The binder covers a surface of loops and short helical stretches on a CBS domain-containing protein from Aeropyrum, where acidic side chains lie among prolines.

Target sequence: MYSAYKSIDAAVKPLTAAPQTPVREVVKMMYTQGKSAAVVVDQDNRPIGIFTERDVVRVVATGGDLDAPVEEYMTRNPVAVRDNESLTKALALMIEHRVRHLPVVDQEGKLVGIITASSITEVLKRYKEEVGELE

The binder is a nanobody, which starts as: QVQLVESGGGLVQAGGTLKLSCAASGSPKKISYMAWYRQAPGKQRELVASISRSPDTYYADSVKGRFTISKDNAENTLYLRMNSLKPEDTAVYYCKAGEYPKRDGIDYWGQGTQVTVSS

A model of the two together, with the target as the first chain:
Amino acid sequence: MYSAYKSIDAAVKPLTAAPQTPVREVVKMMYTQGKSAAVVVDQDNRPIGIFTERDVVRVVATGGDLDAPVEEYMTRNPVAVRDNESLTKALALMIEHRVRHLPVVDQEGKLVGIITASSITEVLKRYKEEVGELE
Amino acid sequence: QVQLVESGGGLVQAGGTLKLSCAASGSPKKISYMAWYRQAPGKQRELVASISRSPDTYYADSVKGRFTISKDNAENTLYLRMNSLKPEDTAVYYCKAGEYPKRDGIDYWGQGTQVTVSS
């Protein structure tokens, strides 16, 4: 049953960026890697921000500076979930905080993954296949 | 108002070194970052290197390891040390200051200084 799943089971590889990386470079990486968000990390790989496709729209719509460091436009201190916490907890956090991207961190607070709508879908497909095979 | 004046450009042989300077003057404002750009004939202006208030540095891949950006806060001067210069580094180099906060901030540009690298 999927209620036994941990947050790490729904996590995929995150795109990361250093805070001084120009917005233009972050957007290029998002495009070339097919990622809808970048997690901005410090030198210890701890999340300090998140920058999403919605943020790209905002920067363009407001005439923002694409050469400015991404830290000027990122959402700071994003809500995150621990890798060993339940997937149910992760989904609740996403609903409560109205986020579509949820960083997953280890016990030291270091980034180990990201939960997205598509990654959740993949977990649900695995669950259906497992249940279907037991029948 | 911030005024930016570049200097230190010139003609140099491939493999050589130049140091560009950008003196900032005018009313003090919060600057979010300063940067060097370059524009070769027929090409778009491109970001070469930048330095944030932290300061943290960013370098374009084409110059990483060869160029060093730095800032002297006491003299309010931005530098670009360019080592191992190549003919493809030939361009007009511009200094930029990005004002903080960005909502209604103005970017400031210098007049440019020519760098020519002969083979």
């Amino acid at each position: 049953m999927y209620s036994a799943y941990k947050s790490i089971d729904a996590a995929v590889k995150p795109l990361t960026a250093a805070p001084q990386t120009p917005v233009r470079e972050v957007v290029k990486m998002m495009y070339t890697q097919g990622k809808s968000a970048a997690v901005v990390v410090d030198q210890d790989n701890r999340p300090i921000g998140i920058f999403t496709e919605r943020d790209v729209v905002r920067v363009v719509a407001t005439g923002g500076d694409l050469d400015a460091p991404v830290e000027e436009y990122m959402t700071r201190n994003p809500v995150a979930v621990r890798d060993n916490e339940s997937l149910t907890k992760a989904l609740a956090l996403m609903i409560e905080h109205r986020v579509r991207h949820l960083p997953v961190v280890d016990q030291e607070g270091k980034l180990v993954g990201i939960i997205t709508a598509s990654s959740i879908t993949e977990v649900l497909k695995r669950y259906k296949e497992e249940v279907g095979e037991l029948e | 108002q911030v005024q930016l004046v570049e200097s230190g450009g010139g003609l140099v042989q491939a493999g050589g070194t130049l140091k560009l300077s950008c003196a900032a003057s005018g009313s003090p404002k919060k600057i979010s970052y300063m940067a060097w750009y370059r524009q070769a004939p027929g090409k778009q202006r491109e970001l070469v290197a930048s330095i944030s208030r932290s300061p943290d540095t960013y370098y374009a891949d084409s110059v990483k390891g060869r160029f060093t950006i730095s800032k002297d806060n006491a003299e309010n001067t931005l530098y670009l040390r360019m080592n191992s210069l190549k003919p493809e580094d030939t361009a007009v180099y511009y200094c930029k200051a990005g004002e903080y906060p960005k909502r209604d901030g103005i970017d400031y540009w210098g007049q440019g200084t020519q760098v020519t690298v002969s083979s």

All structures and effects on binding described here come from computation, not experiment. Numbering is sequential along each chain and follows no antibody scheme. Each round makes replacements in the baseline, the best binder so far.

## Round 1

What comes of changing serine 52 to valine in CDR2, with lysine 102 to arginine and aspartate 107 to serine in CDR3?

The design ranks about the same, so the baseline stays. Val52 gains packing against target Gln20 and Pro69. Arg102 keeps lysine's salt bridge to target Asp65 and adds one to Glu72, while Ser107 removes a negative charge near Asp65. These contacts look favorable and do not explain the unchanged rank.

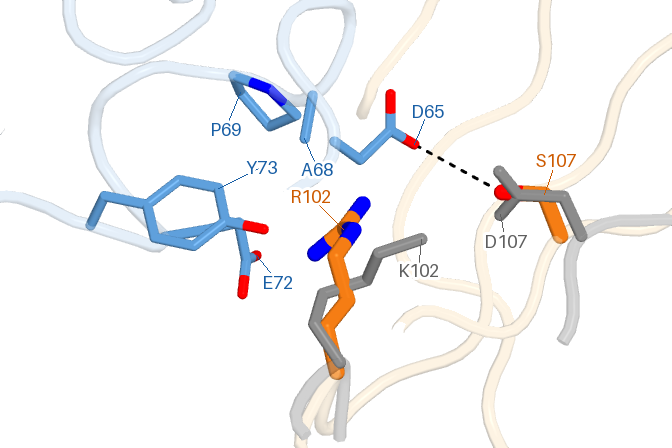
Lysine 102 to arginine and aspartate 107 to serine, with old side chains gray, new ones orange, and target residues including Asp65 and Glu72 blue. The close-ups each come from a single predicted structure, whose polar contacts are dashed; the text goes by what most predictions agree on, which may be fewer bonds.

## Round 2

How does serine 32 to histidine, in CDR1, fare?

It ranks far lower and is dropped. Serine rests against target Glu72, whereas the variant has no reliably predicted position on the target. The ring may need more room than this spot offers.

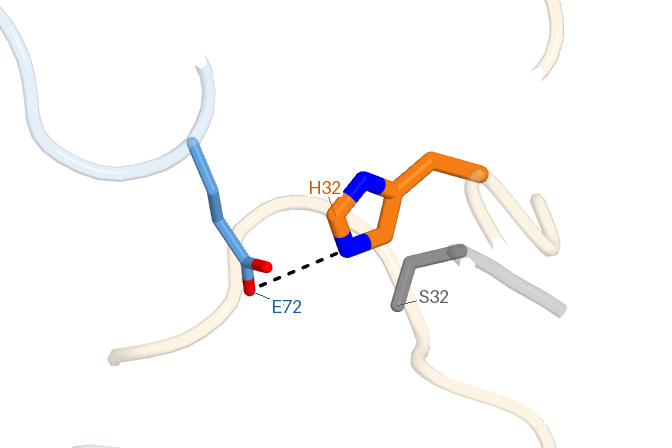
Serine 32 to histidine, beside target Glu72.

## Round 3

What does tyrosine 33 to lysine do in CDR1?

The rank falls far below the baseline. Tyrosine hydrogen-bonds to target Asp65 and lies against Ala68 and Pro69. Lysine's contacts are uncertain, but a positive charge apparently cannot substitute for the ring and hydroxyl.

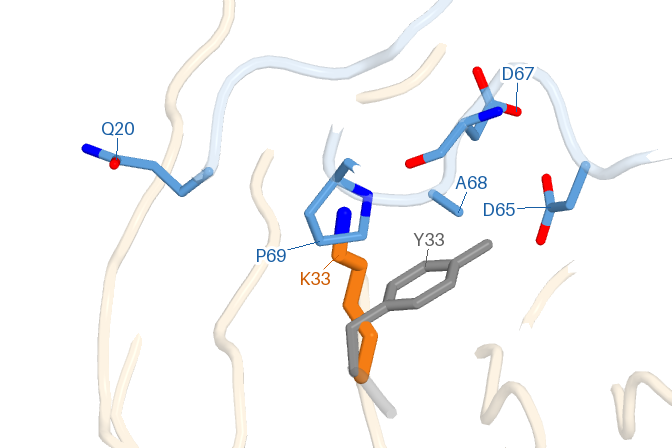
Tyrosine 33 to lysine, laid onto the earlier pose near target Asp65, Ala68 and Pro69.

## Round 4

What if serine 52 to glutamate and tyrosine 58 to serine, in CDR2, accompany aspartate 107 to asparagine in CDR3?

Together they rank far lower. In the baseline, Ser52 grazes target Glu71, Tyr58 meets target Pro22 and Glu25, and Asp107 lies near target Asp65. The variant cannot be placed reliably. Charge repulsion at 52 or lost packing at 58 could contribute, but neither is isolated.

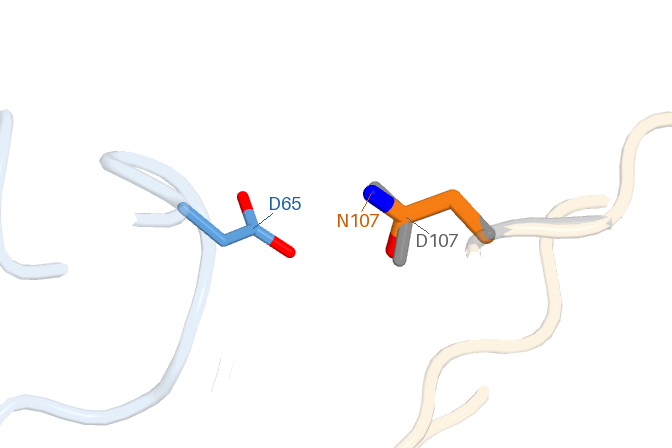
Aspartate 107 to asparagine, laid onto the earlier pose near target Asp65.

## Round 5

Does serine 32 to arginine suit CDR1?

No, it ranks far lower. Arginine could in principle pair with target Glu72, which serine touches, yet no dependable complex emerges. Taken with histidine, this suggests that size matters more than charge here.

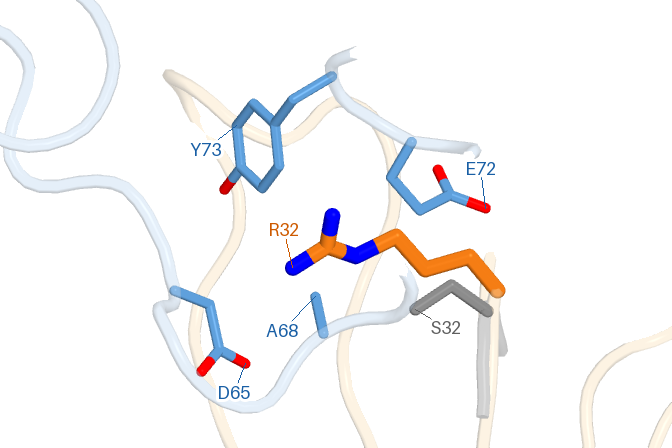
Serine 32 to arginine, with target Asp65, Ala68, Glu72 and Tyr73.

## Round 6

Where does lysine 102 to serine, in CDR3, leave the design?

It ranks lower, so lysine stays. The variant's placement is uncertain, but short, neutral serine cannot reproduce the salt bridge to target Asp65. Losing that attraction with nothing in return is a plausible cost.

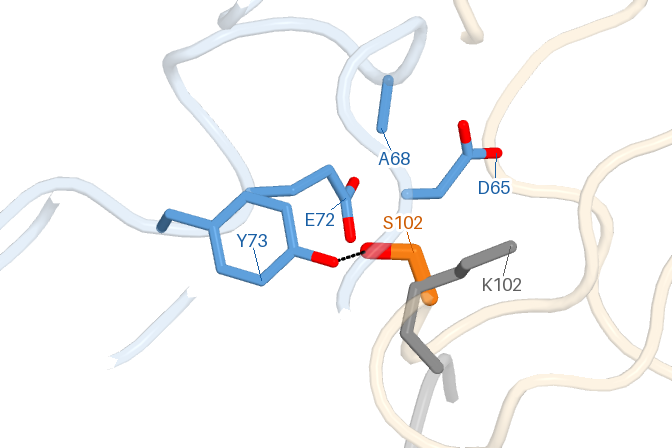
Lysine 102 to serine, with target Asp65, Ala68, Glu72 and Tyr73.

## Round 7

What follows from tyrosine 33 to glutamate in CDR1?

This variant ranks far lower, with no trustworthy binding geometry. It gives up the ring that covers target Ala68 and Pro69, and probably sets a negative charge against Asp65, tyrosine's hydrogen-bond partner.

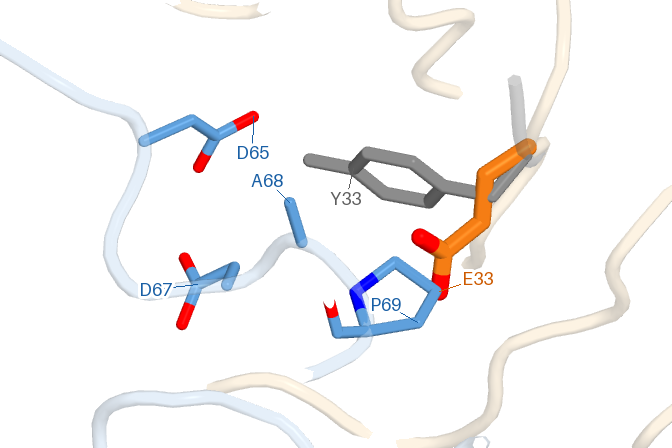
Tyrosine 33 to glutamate, laid onto the earlier pose near target Asp65, Asp67, Ala68 and Pro69.

## Round 8

Does serine 54 to arginine suit CDR2?

Yes, it ranks higher and becomes the baseline. Serine has no consistent contact, while arginine lies against target Pro19 and forms a salt bridge with Glu71. Its length and charge seem to add an interaction without sacrificing one at this position.

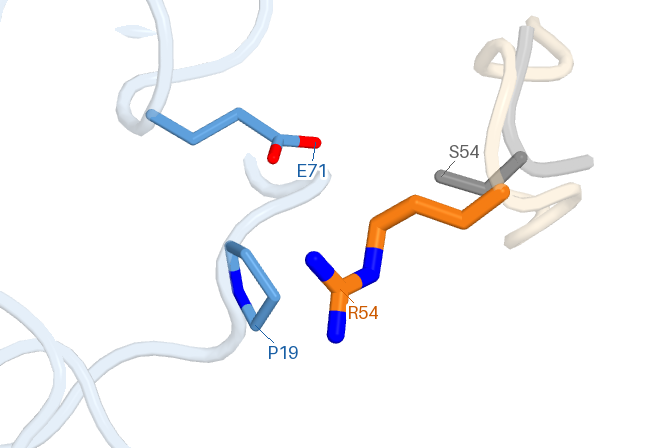
Serine 54 to arginine, with target Pro19 and Glu71.

## Round 9

How does the design respond to tyrosine 58 to threonine in CDR2?

It drops far lower in rank. Tyrosine sits against target Pro22, and the threonine variant has no secure placement. Aromatic rings pack well on proline, and threonine, like serine earlier, is probably too short to do so here.

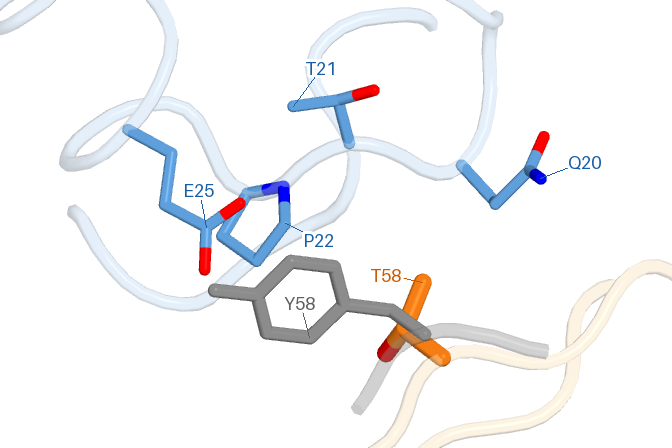
Tyrosine 58 to threonine, with target Gln20, Thr21, Pro22 and Glu25.

## Round 10

What is the effect of arginine 54 to phenylalanine in CDR2?

The result ranks far lower, and its contacts are unresolved. Phenylalanine might mimic arginine's packing against target Pro19, but cannot form the salt bridge to Glu71. That points to charge, beyond mere bulk, as arginine's contribution.

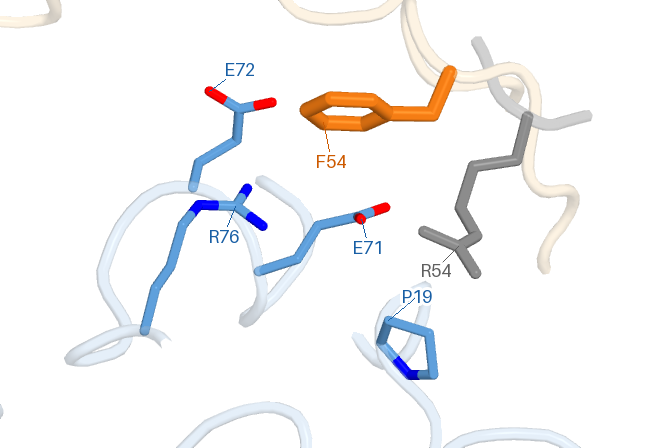
Arginine 54 to phenylalanine, with target Pro19, Glu71, Glu72 and Arg76.

## Round 11

What if aspartate 56 to glutamine in CDR2 joins tyrosine 100 to arginine and lysine 102 to glycine in CDR3?

The combination ranks higher, and all three carry forward. Gln56 touches target Gln20 as aspartate does. Arg100 forms a salt bridge with target Glu72, which tyrosine only brushes, while Gly102 gives up lysine's contacts with target Asp65 and Tyr73. Binder Arg53 also pairs with Glu72, though it nears the like-charged target Arg76. The new bridges may offset the lost one, but no single replacement can take the credit.

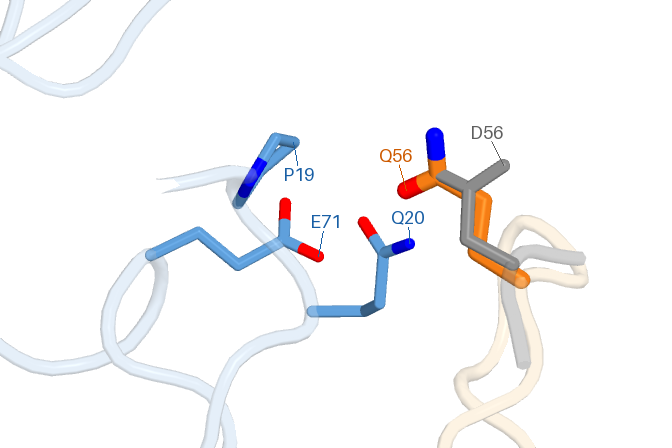
Aspartate 56 to glutamine, with target Pro19, Gln20 and Glu71.

## Round 12

How does tyrosine 33 to histidine, in CDR1, compare?

Histidine ranks far lower and leaves the complex poorly defined. Tyrosine here spans target Asp65, Asp67, Ala68 and Pro69. A smaller ring probably cannot both cover that patch and reach Asp65 for the hydrogen bond.

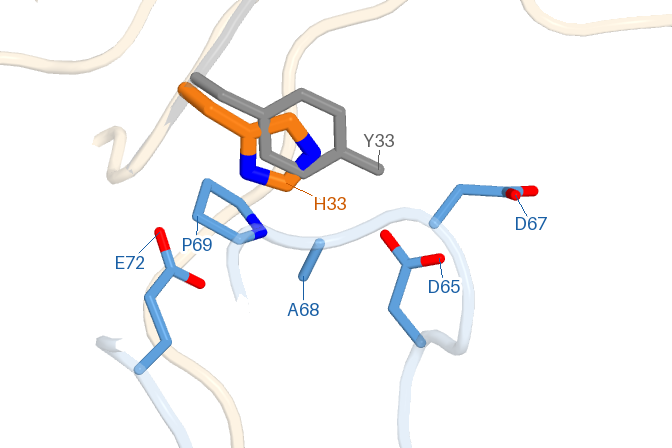
Tyrosine 33 to histidine, with target Asp65, Asp67, Ala68 and Pro69.

## Round 13

What happens with arginine 54 to tyrosine and threonine 57 to arginine in CDR2, plus aspartate 107 to glutamate in CDR3?

The trio ranks far lower, without a reliable placement. Tyr54 cannot keep the salt bridge to target Glu71, Arg57 adds bulk where threonine skims target Gln20, and Glu107 retains the negative charge that sits near target Asp65. The lost bridge echoes round 10, but the causes cannot be separated.

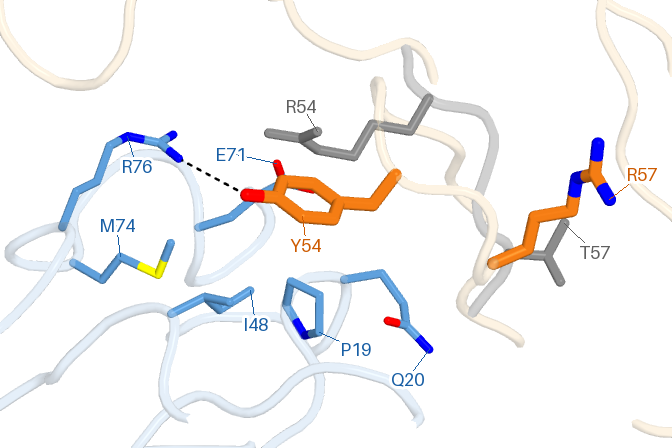
Arginine 54 to tyrosine and threonine 57 to arginine, with target Pro19, Gln20, Glu71 and Arg76.

## Round 14

What does threonine 57 to proline do in CDR2?

Proline ranks higher and is kept. Both residues only graze target Gln20. Nearby, binder Arg54 gains packing against target Pro19 and Gln20, while binder Gln56 loses its packing on Gln20. Proline restricts the backbone, so the benefit may come indirectly through loop shape.

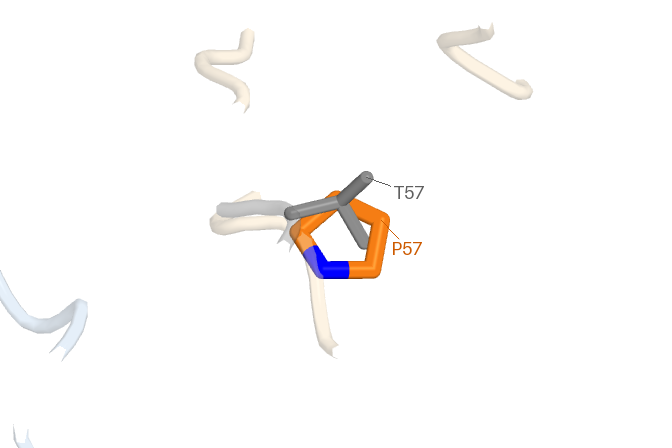
Threonine 57 to proline, with no target residue close enough to draw.

## Round 15

Does glutamine 56 to serine, in CDR2, move the ranking?

The rank is essentially level, and glutamine stays. Glutamine lightly touches target Gln20 and Gln43, and serine only Gln20. Although binder Ser32 loses its packing against target Glu72, position 56 itself appears peripheral.

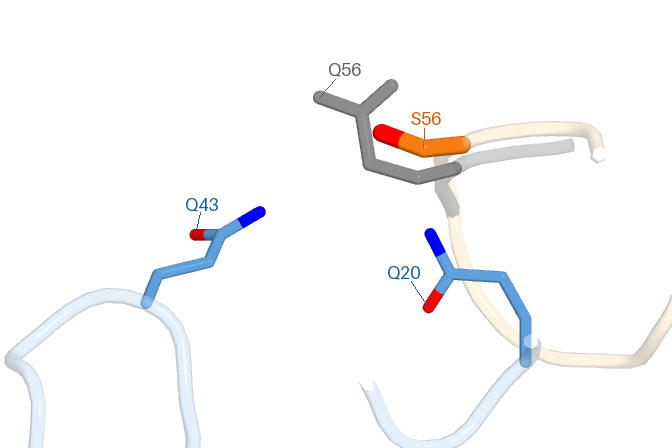
Glutamine 56 to serine, with target Gln20 and Gln43.

## Round 16

How does glycine 105 to arginine, in CDR3, fare?

It ranks higher and enters the baseline. Glycine makes no lasting contact, whereas arginine forms a salt bridge with target Asp65 and hydrogen-bonds to the backbone of target Gly63. A long, positive hydrogen-bond donor seems well matched to this acidic loop.

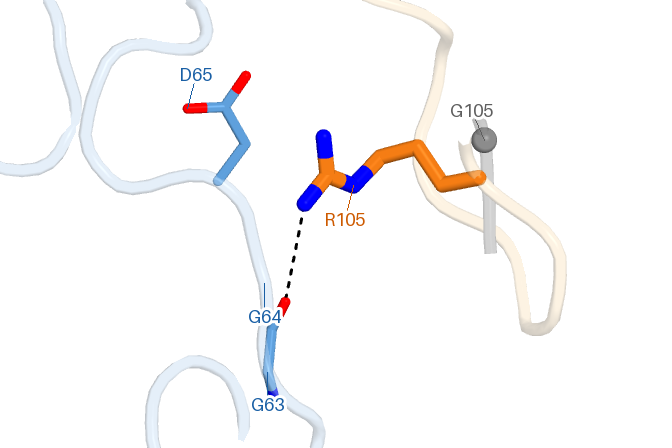
Glycine 105 to arginine, with target Gly63, Gly64 and Asp65.

## The resulting design

The best design overall comes from round 16 and ranks far higher than the start, with a confidently predicted interface. It carries Arg54, Gln56, Pro57, Arg100, Gly102 and Arg105.

Final sequence: QVQLVESGGGLVQAGGTLKLSCAASGSPKKISYMAWYRQAPGKQRELVASISRRPQPYYADSVKGRFTISKDNAENTLYLRMNSLKPEDTAVYYCKAGERPGRDRIDYWGQGTQVTVSS

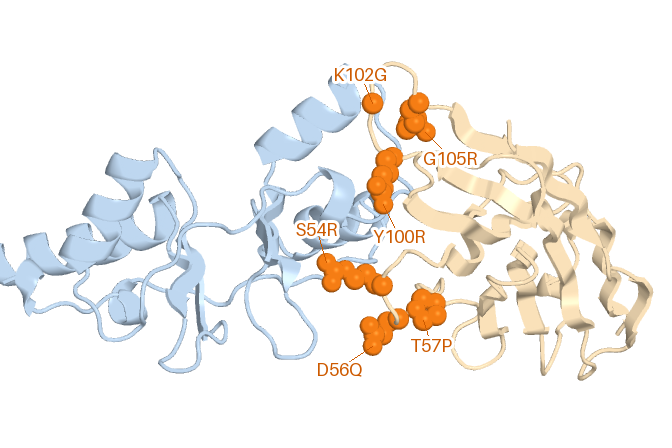
The whole final complex, with the target pale blue, the binder pale orange, and side chains that differ from the start as orange spheres.

## What this target wants

The predictions favor binder tyrosines over the target's prolines: Tyr33 covering Pro69 while hydrogen-bonding to Asp65, and Tyr58 against Pro22. They also favor a small residue at binder position 32, where serine hydrogen-bonds to target Glu72. Binder Tyr37, Leu47, Arg53, Lys96 and Pro101 make contacts too, but no round tests them.

Around this core, predicted binding benefits from long, positive side chains that reach target acids, as Arg54 reaches Glu71 and Arg105 reaches Asp65, and from proline at binder position 57. Positive charge helps only where it fits. The predictions argue against enlarging the binder's Ser32, replacing its Tyr33 or Tyr58, exchanging its Arg54 for an aromatic residue, or removing a salt bridge without compensation.